Side-chain swaps in a minibinder against a Micromonospora OmpR/PhoB-type domain

The target is an OmpR/PhoB-type domain-containing protein from Micromonospora.

Target sequence: MALGRLVVDQQRQQVSWAGQVLPLTRLERDVLAALASPPLRVWTYQQLYERVWGADYLEDAAAVRSTVKRLRAKLRDANATVAVESARGVGYSLVDANSHGRH

Starting binder sequence: MTEEERKEERKRELREEIEINGEIYKELDKKLDEIEKLMKEAKKRGDKELYKRLNAADSVVFDAENRAYLRETFAKRELRELE

All structures and binding outcomes described here are computational estimates, and none has been measured.

The first candidate makes two swaps in the binder's second helix, N66Y and E72W. N66 hydrogen-bonds to the target's R72 and rests against its S86, while E72 forms a salt bridge with the target's R76. Carrying both swaps, the binder is predicted to interact far more weakly than the working design, meaning the best so far, here the starting sequence. No reliable bound arrangement emerges. Bulky rings may suit these polar sites poorly, but neither swap can be blamed individually.

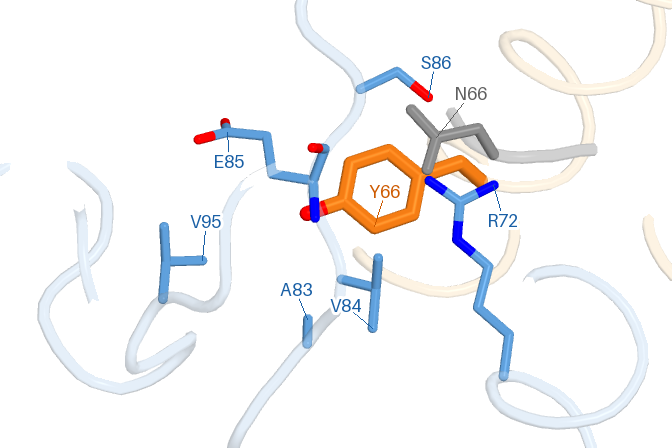
N66Y near the target's R72 and S86, with the old side chain in gray, the new one in orange and target residues in blue. Dashes in these pictures mark polar contacts in a single prediction; the text counts only contacts that most of the models share.

L70F replaces a binder leucine that lies against the target's E85. For this variant, predicted binding deteriorates, and the binder's placement becomes uncertain. A larger hydrophobic group probably gains little beside a charged, exposed strand.

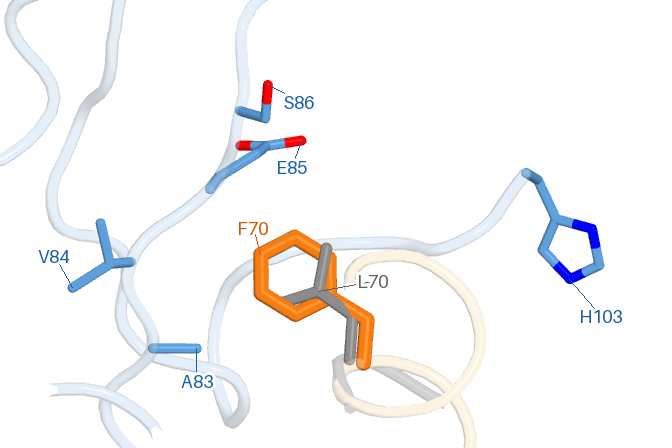
L70F beside target residues A83 to S86.

K76Y removes a binder lysine that sits near the like charge of the target's R76. With it in place, the binder is predicted to underperform the working design by a wide margin. No dependable complex is modelled, and the contacts do not explain why removing an apparent repulsion costs so much.

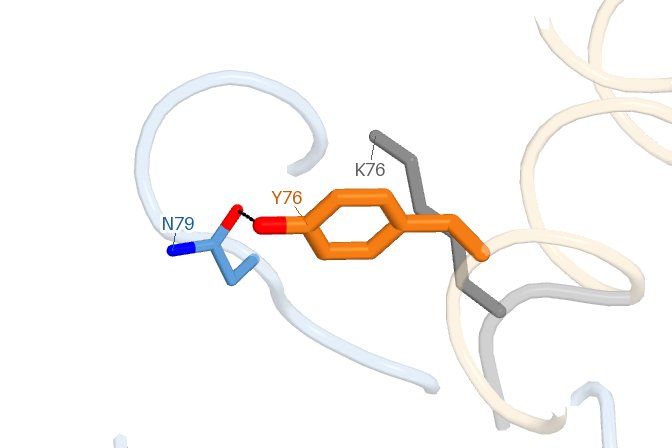
K76Y with the target's N79.

F74M alters a binder ring that packs against the target's V95, A97 and H100. The predicted outcome for engagement of the target is a loss, with no well-defined docking. A flexible methionine may cover this patch less well than a flat aromatic ring.

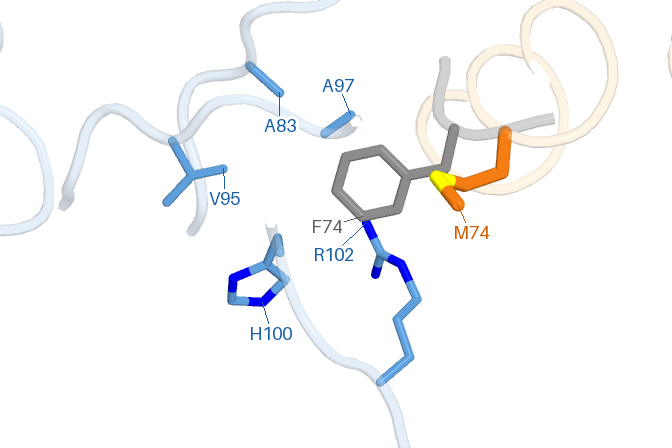
F74M among the target's V95, A97 and H100.

The next candidate pairs D29S, in the binder's first helix, with N55Q, in its second. D29 only grazes the target's K69, whereas N55 hydrogen-bonds to the target's D60 and R65. Carrying this pair, the binder forms a weaker predicted interaction than the working design, and its position is unresolved. A longer amide could misplace the hydrogen bonds, although the lost acid may also matter.

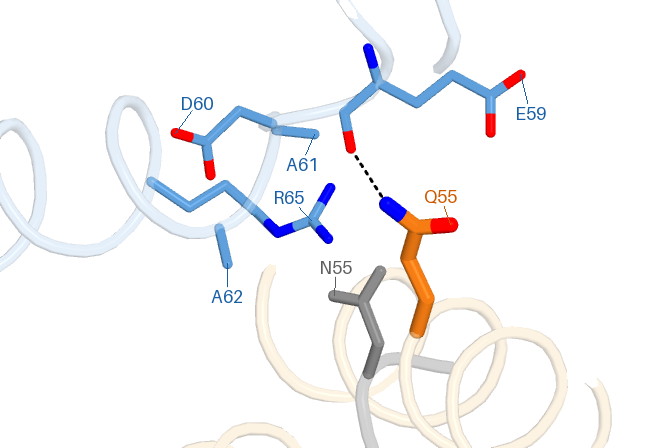
N55Q near the target's D60 and R65.

Y25E and N66W come together. The binder's Y25 leans on the target's R76, and N66 contacts the target's R72 and S86. For this variant, predicted binding deteriorates sharply, leaving no trustworthy complex. Both candidates with a ring at binder position 66 fare badly, which suggests crowding, though each carries another swap.

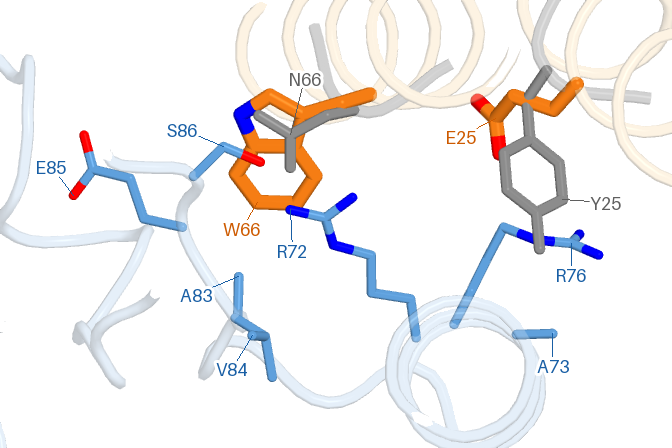
N66W and Y25E with the target's R72, R76 and S86.

L70E puts an acid in place of the binder leucine that touches the target's E85. With it in place, the binder is predicted to outbind the working design by a large margin, and the candidate takes over that role. E70 only brushes the target's E85 and S86. Elsewhere, the binder's E36 gains a hydrogen bond to the target's S66, while its F74 leaves the target's A97 and H100. An acid beside an acid is an unlikely improvement, and the local contacts do not explain it. Given the phenylalanine result, a polar residue may let the helix settle better than a hydrophobic one.

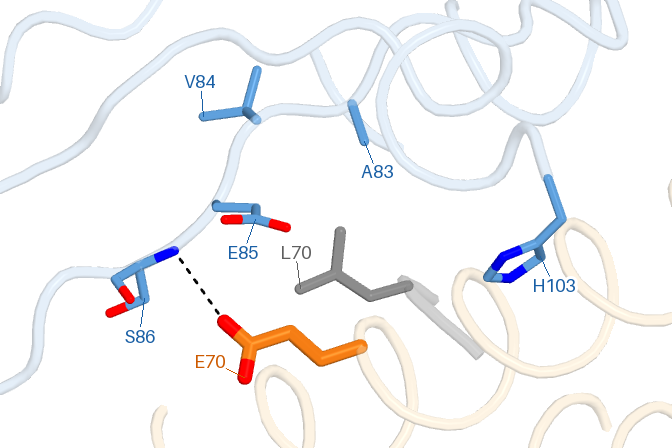
L70E beside the target's E85 and S86.

D58T changes a binder aspartate that packs against the target's R65 and forms a salt bridge with it. The predicted outcome is a large loss, without a credible bound structure. Short, branched threonine probably cannot reach the arginine well, and it is also less favorable in a helix.

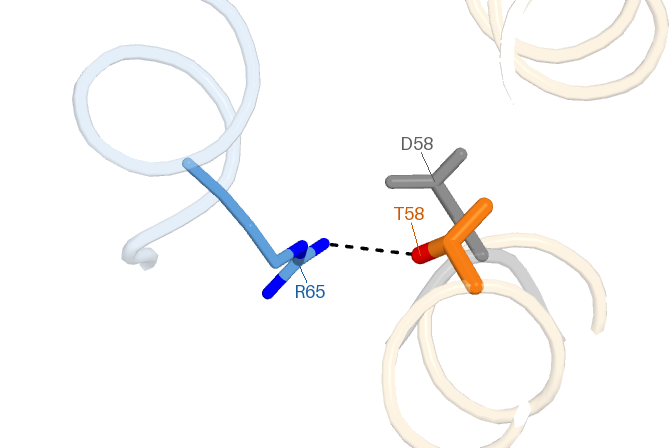
D58T with the target's R65.

Another candidate combines D29R and F62D. The binder's D29 now forms a salt bridge with the target's K69, and F62 lies against the target's R65, K69 and Y92. Carrying these swaps, the binder is expected to interact more weakly than the working design. R29 still touches that lysine and hydrogen-bonds to its backbone, while D62 reaches only R65. The binder's E65 and E70 gain salt bridges to the target's R72, but these apparently cannot offset the lost ring, the reversed charge, or both.

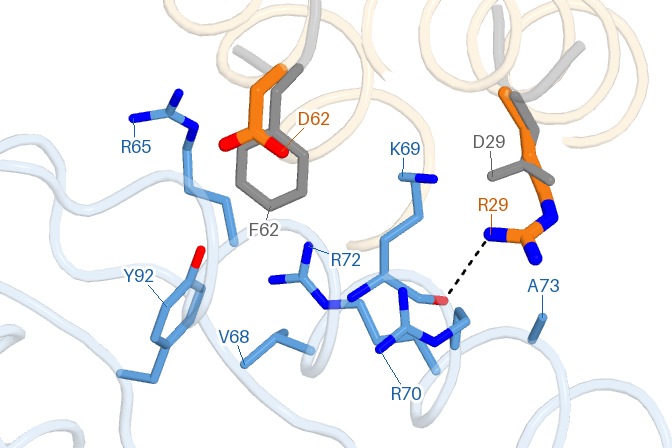
F62D and D29R around the target's R65, K69 and Y92.

E65Y replaces a binder glutamate that makes only glancing contact with the target's K69. For this variant, predicted binding improves, and it becomes the working design. Y65 packs against the target's K69 and R72, although the binder's F62 loses contact with that lysine and D58 loses its packing on the target's R65. Lysine and arginine have long hydrocarbon stems, and a ring lying along them plausibly does more than an acid that fails to pair.

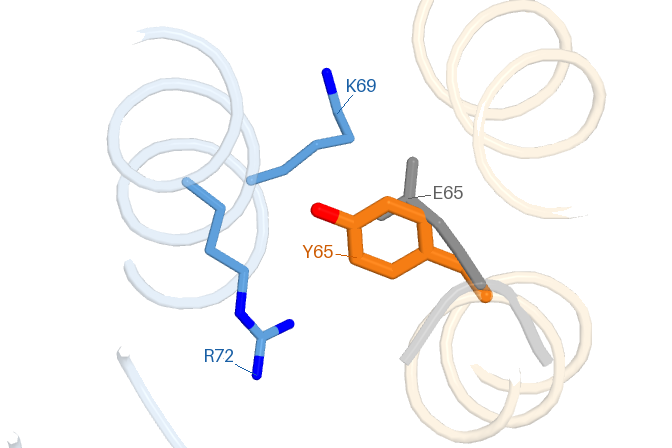
E65Y with the target's K69 and R72.

D58H exchanges the binder aspartate that pairs with the target's R65. With it in place, the binder is predicted roughly to match the working design, which is retained. H58 hydrogen-bonds to and packs against R65, while the binder's N55 trades its bond to the target's D60 for a backbone hydrogen bond with R65. A negative charge thus seems dispensable if the side chain still engages the arginine, as threonine presumably cannot.

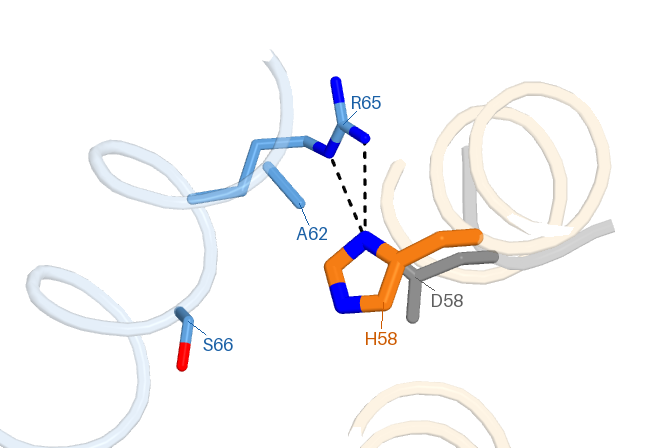
D58H near the target's A62, R65 and S66.

E72Q neutralizes the binder's salt-bridge partner for the target's R76. The predicted outcome for engagement is a loss. Q72 makes no lasting contact, and the binder's K26 and K76 no longer lie near that arginine. Since glutamine is similar in size to glutamate, the charge is probably what holds this region together.

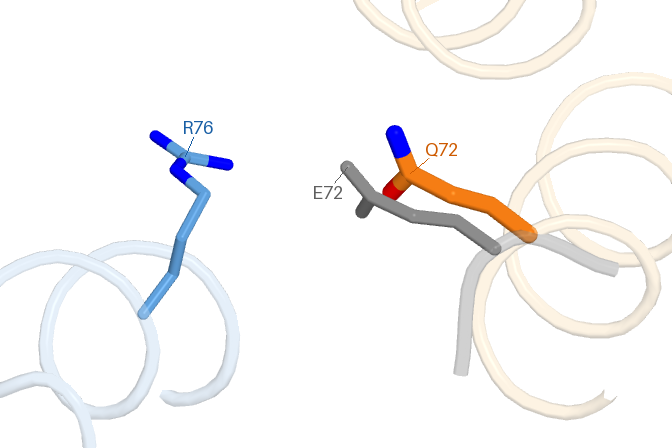
E72Q with the target's R76.

N55T shortens the binder residue that hydrogen-bonds to the target's D60 and R65. Carrying it, the binder forms a weaker predicted interaction than the working design. T55 merely skims the target's A62 and R65, and both bonds are gone. Asparagine seems to have the right reach and polar groups, consistent with the earlier paired glutamine swap.

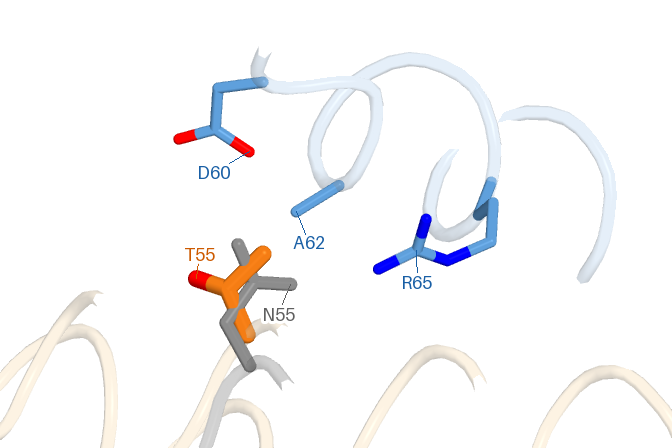
N55T near the target's D60, A62 and R65.

Y69M replaces a binder tyrosine that packs against the target's R72 and hydrogen-bonds to the backbone of its V84. For this variant, predicted binding deteriorates greatly, and no convincing placement is found. Methionine offers neither ring nor hydroxyl, so both interactions are probably compromised.

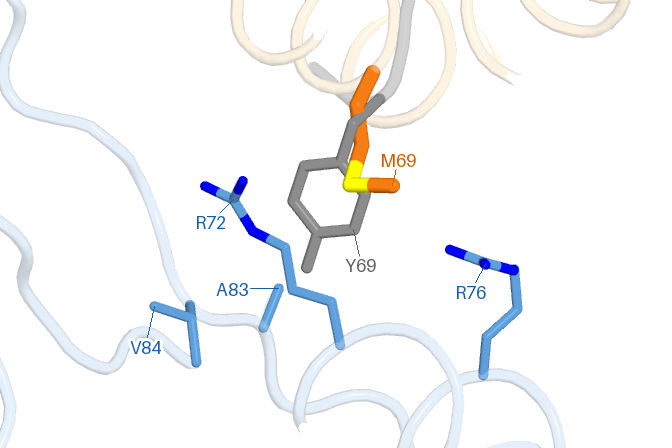
Y69M with the target's R72 and V84.

Y69F removes only the hydroxyl of that tyrosine, its link to the target's V84. With it in place, the binder is predicted to underperform the working design, though less severely than with methionine. F69 still packs against the target's R72, but the backbone bond is lost, and a new salt bridge from the binder's R77 to the target's E85 does not compensate. Ring and hydroxyl each appear to contribute.

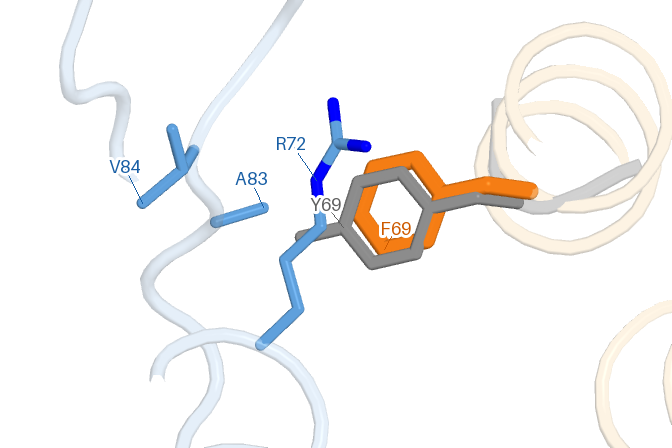
Y69F beside the target's R72, A83 and V84.

F74Y and R77K are made together. The binder's F74 now lightly touches the target's E85, and R77 rests on the target's A97. The predicted outcome is an improvement, and both swaps enter the working design. Y74 hydrogen-bonds to E85 and packs against it and the target's R102, while K77 keeps the A97 contact. The new hydroxyl is a plausible cause, but the swaps are not tested separately.

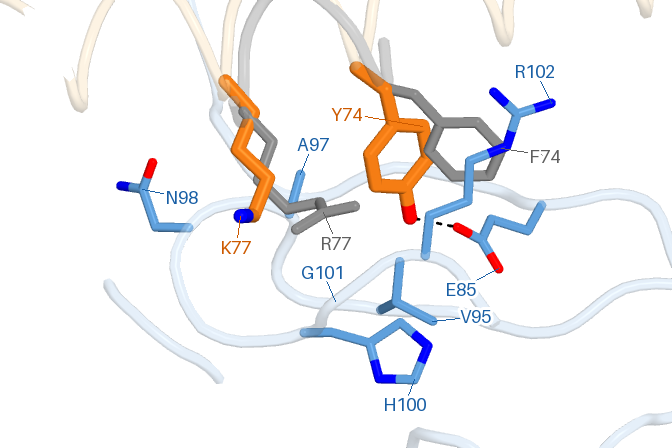
R77K and F74Y near the target's E85, A97 and R102.

The next pair is E17W and K77A. The binder's E17 has no persistent target contact, and K77 lies against the target's A97. Carrying both, the binder forms a stronger predicted interaction and becomes the working design. W17 also stays clear of the target, and A77 still meets A97. The binder's Y74 gains packing on the target's A97, N66 on its S86, and F62 on its K69 while leaving its Y92. A small, helix-favoring alanine may allow a closer fit, although an indirect effect of the tryptophan cannot be excluded.

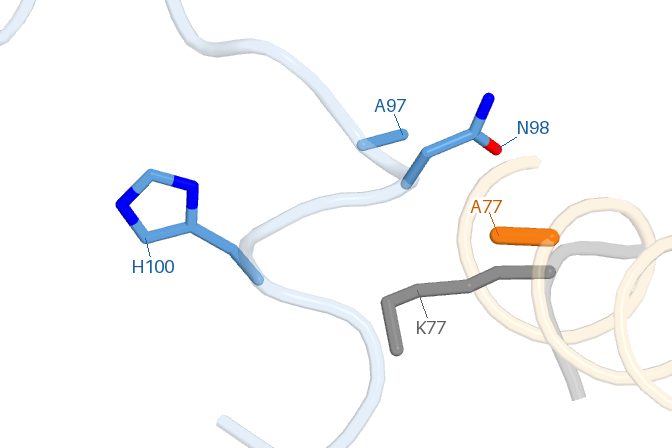
K77A with the target's A97, N98 and H100.

E36L replaces a binder glutamate that hydrogen-bonds to the target's S66 and forms a salt bridge with its K69. For this variant, predicted binding is essentially unchanged, and the working design keeps E36. L36 makes only slight contact with S66. The lost bonds may be worth little because the binder's D29 and D33 also pair with that lysine.

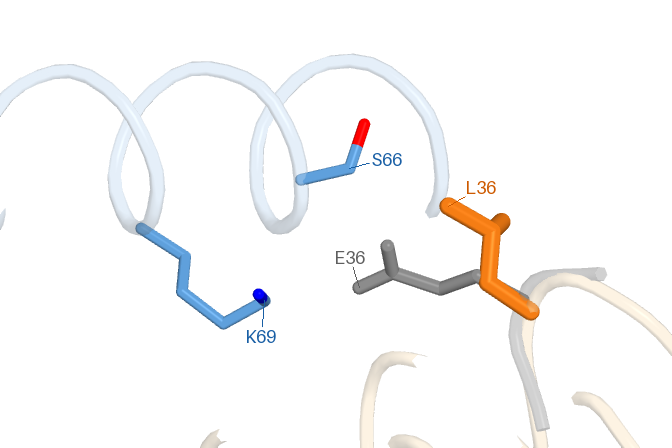
E36L near the target's S66 and K69.

E72R reverses the charge of the binder residue paired with the target's R76. With it in place, the binder is predicted to underperform the working design. The new arginine scarcely reaches R76, and the binder's E36 loses its bridge to the target's K69, although its E81 gains one to the target's R102. As with glutamine, losing the acid is the likely cause, perhaps compounded by repulsion.

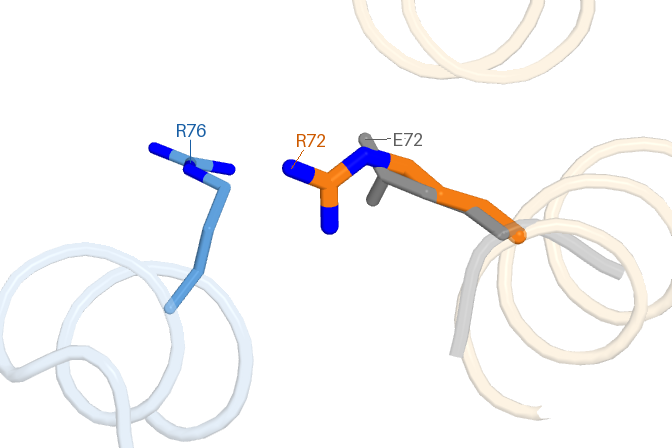
E72R with the target's R76.

The best design overall carries E17W, E65Y, L70E, F74Y and R77A. It is predicted to bind far better than the starting design, with a confidently modelled interface.

Final binder sequence: MTEEERKEERKRELREWIEINGEIYKELDKKLDEIEKLMKEAKKRGDKELYKRLNAADSVVFDAYNRAYERETYAKAELRELE

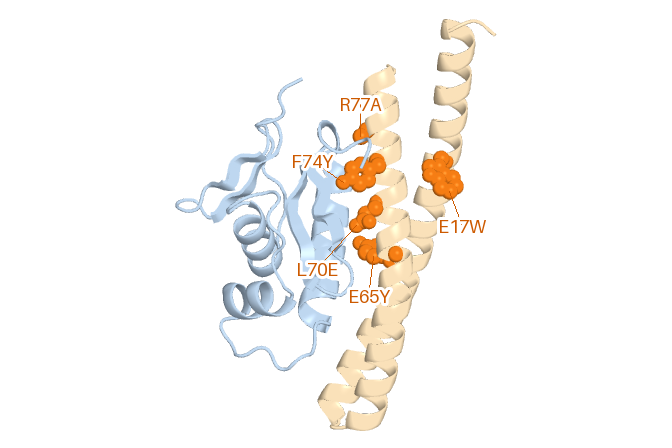
The whole final complex, with the target in pale blue, the binder in pale orange and side chains that differ from the start as orange spheres.

The predictions favor a binder whose second helix lays aromatic rings along the target's basic side chains: F62 against R65 and K69, Y65 against K69 and R72, and Y69 against R72, with its hydroxyl bonded to the target's V84 backbone. Around these rings, they favor an acid at binder position 72 for the target's R76, asparagine at 55 for its D60 and R65, and aspartate or histidine at 58 for its R65. Glutamate is preferred at binder position 70, where it hydrogen-bonds to the target's S86 backbone in the final model despite the neighboring E85. Tyrosine at binder position 74 and alanine at 77 suit the patch around the target's E85 and A97, although both arrive in paired swaps. Acids on the binder's first helix meet the target's K69, with E36 apparently replaceable.

The predictions disfavor hydrophobic residues at binder position 70, threonine at 55 or 58, methionine at 69 or 74, a neutral or positive residue at 72, and tyrosine in place of the binder's K76. On the weaker evidence of paired swaps, they also argue against large rings at binder position 66 and against giving up F62 or the acid at 29.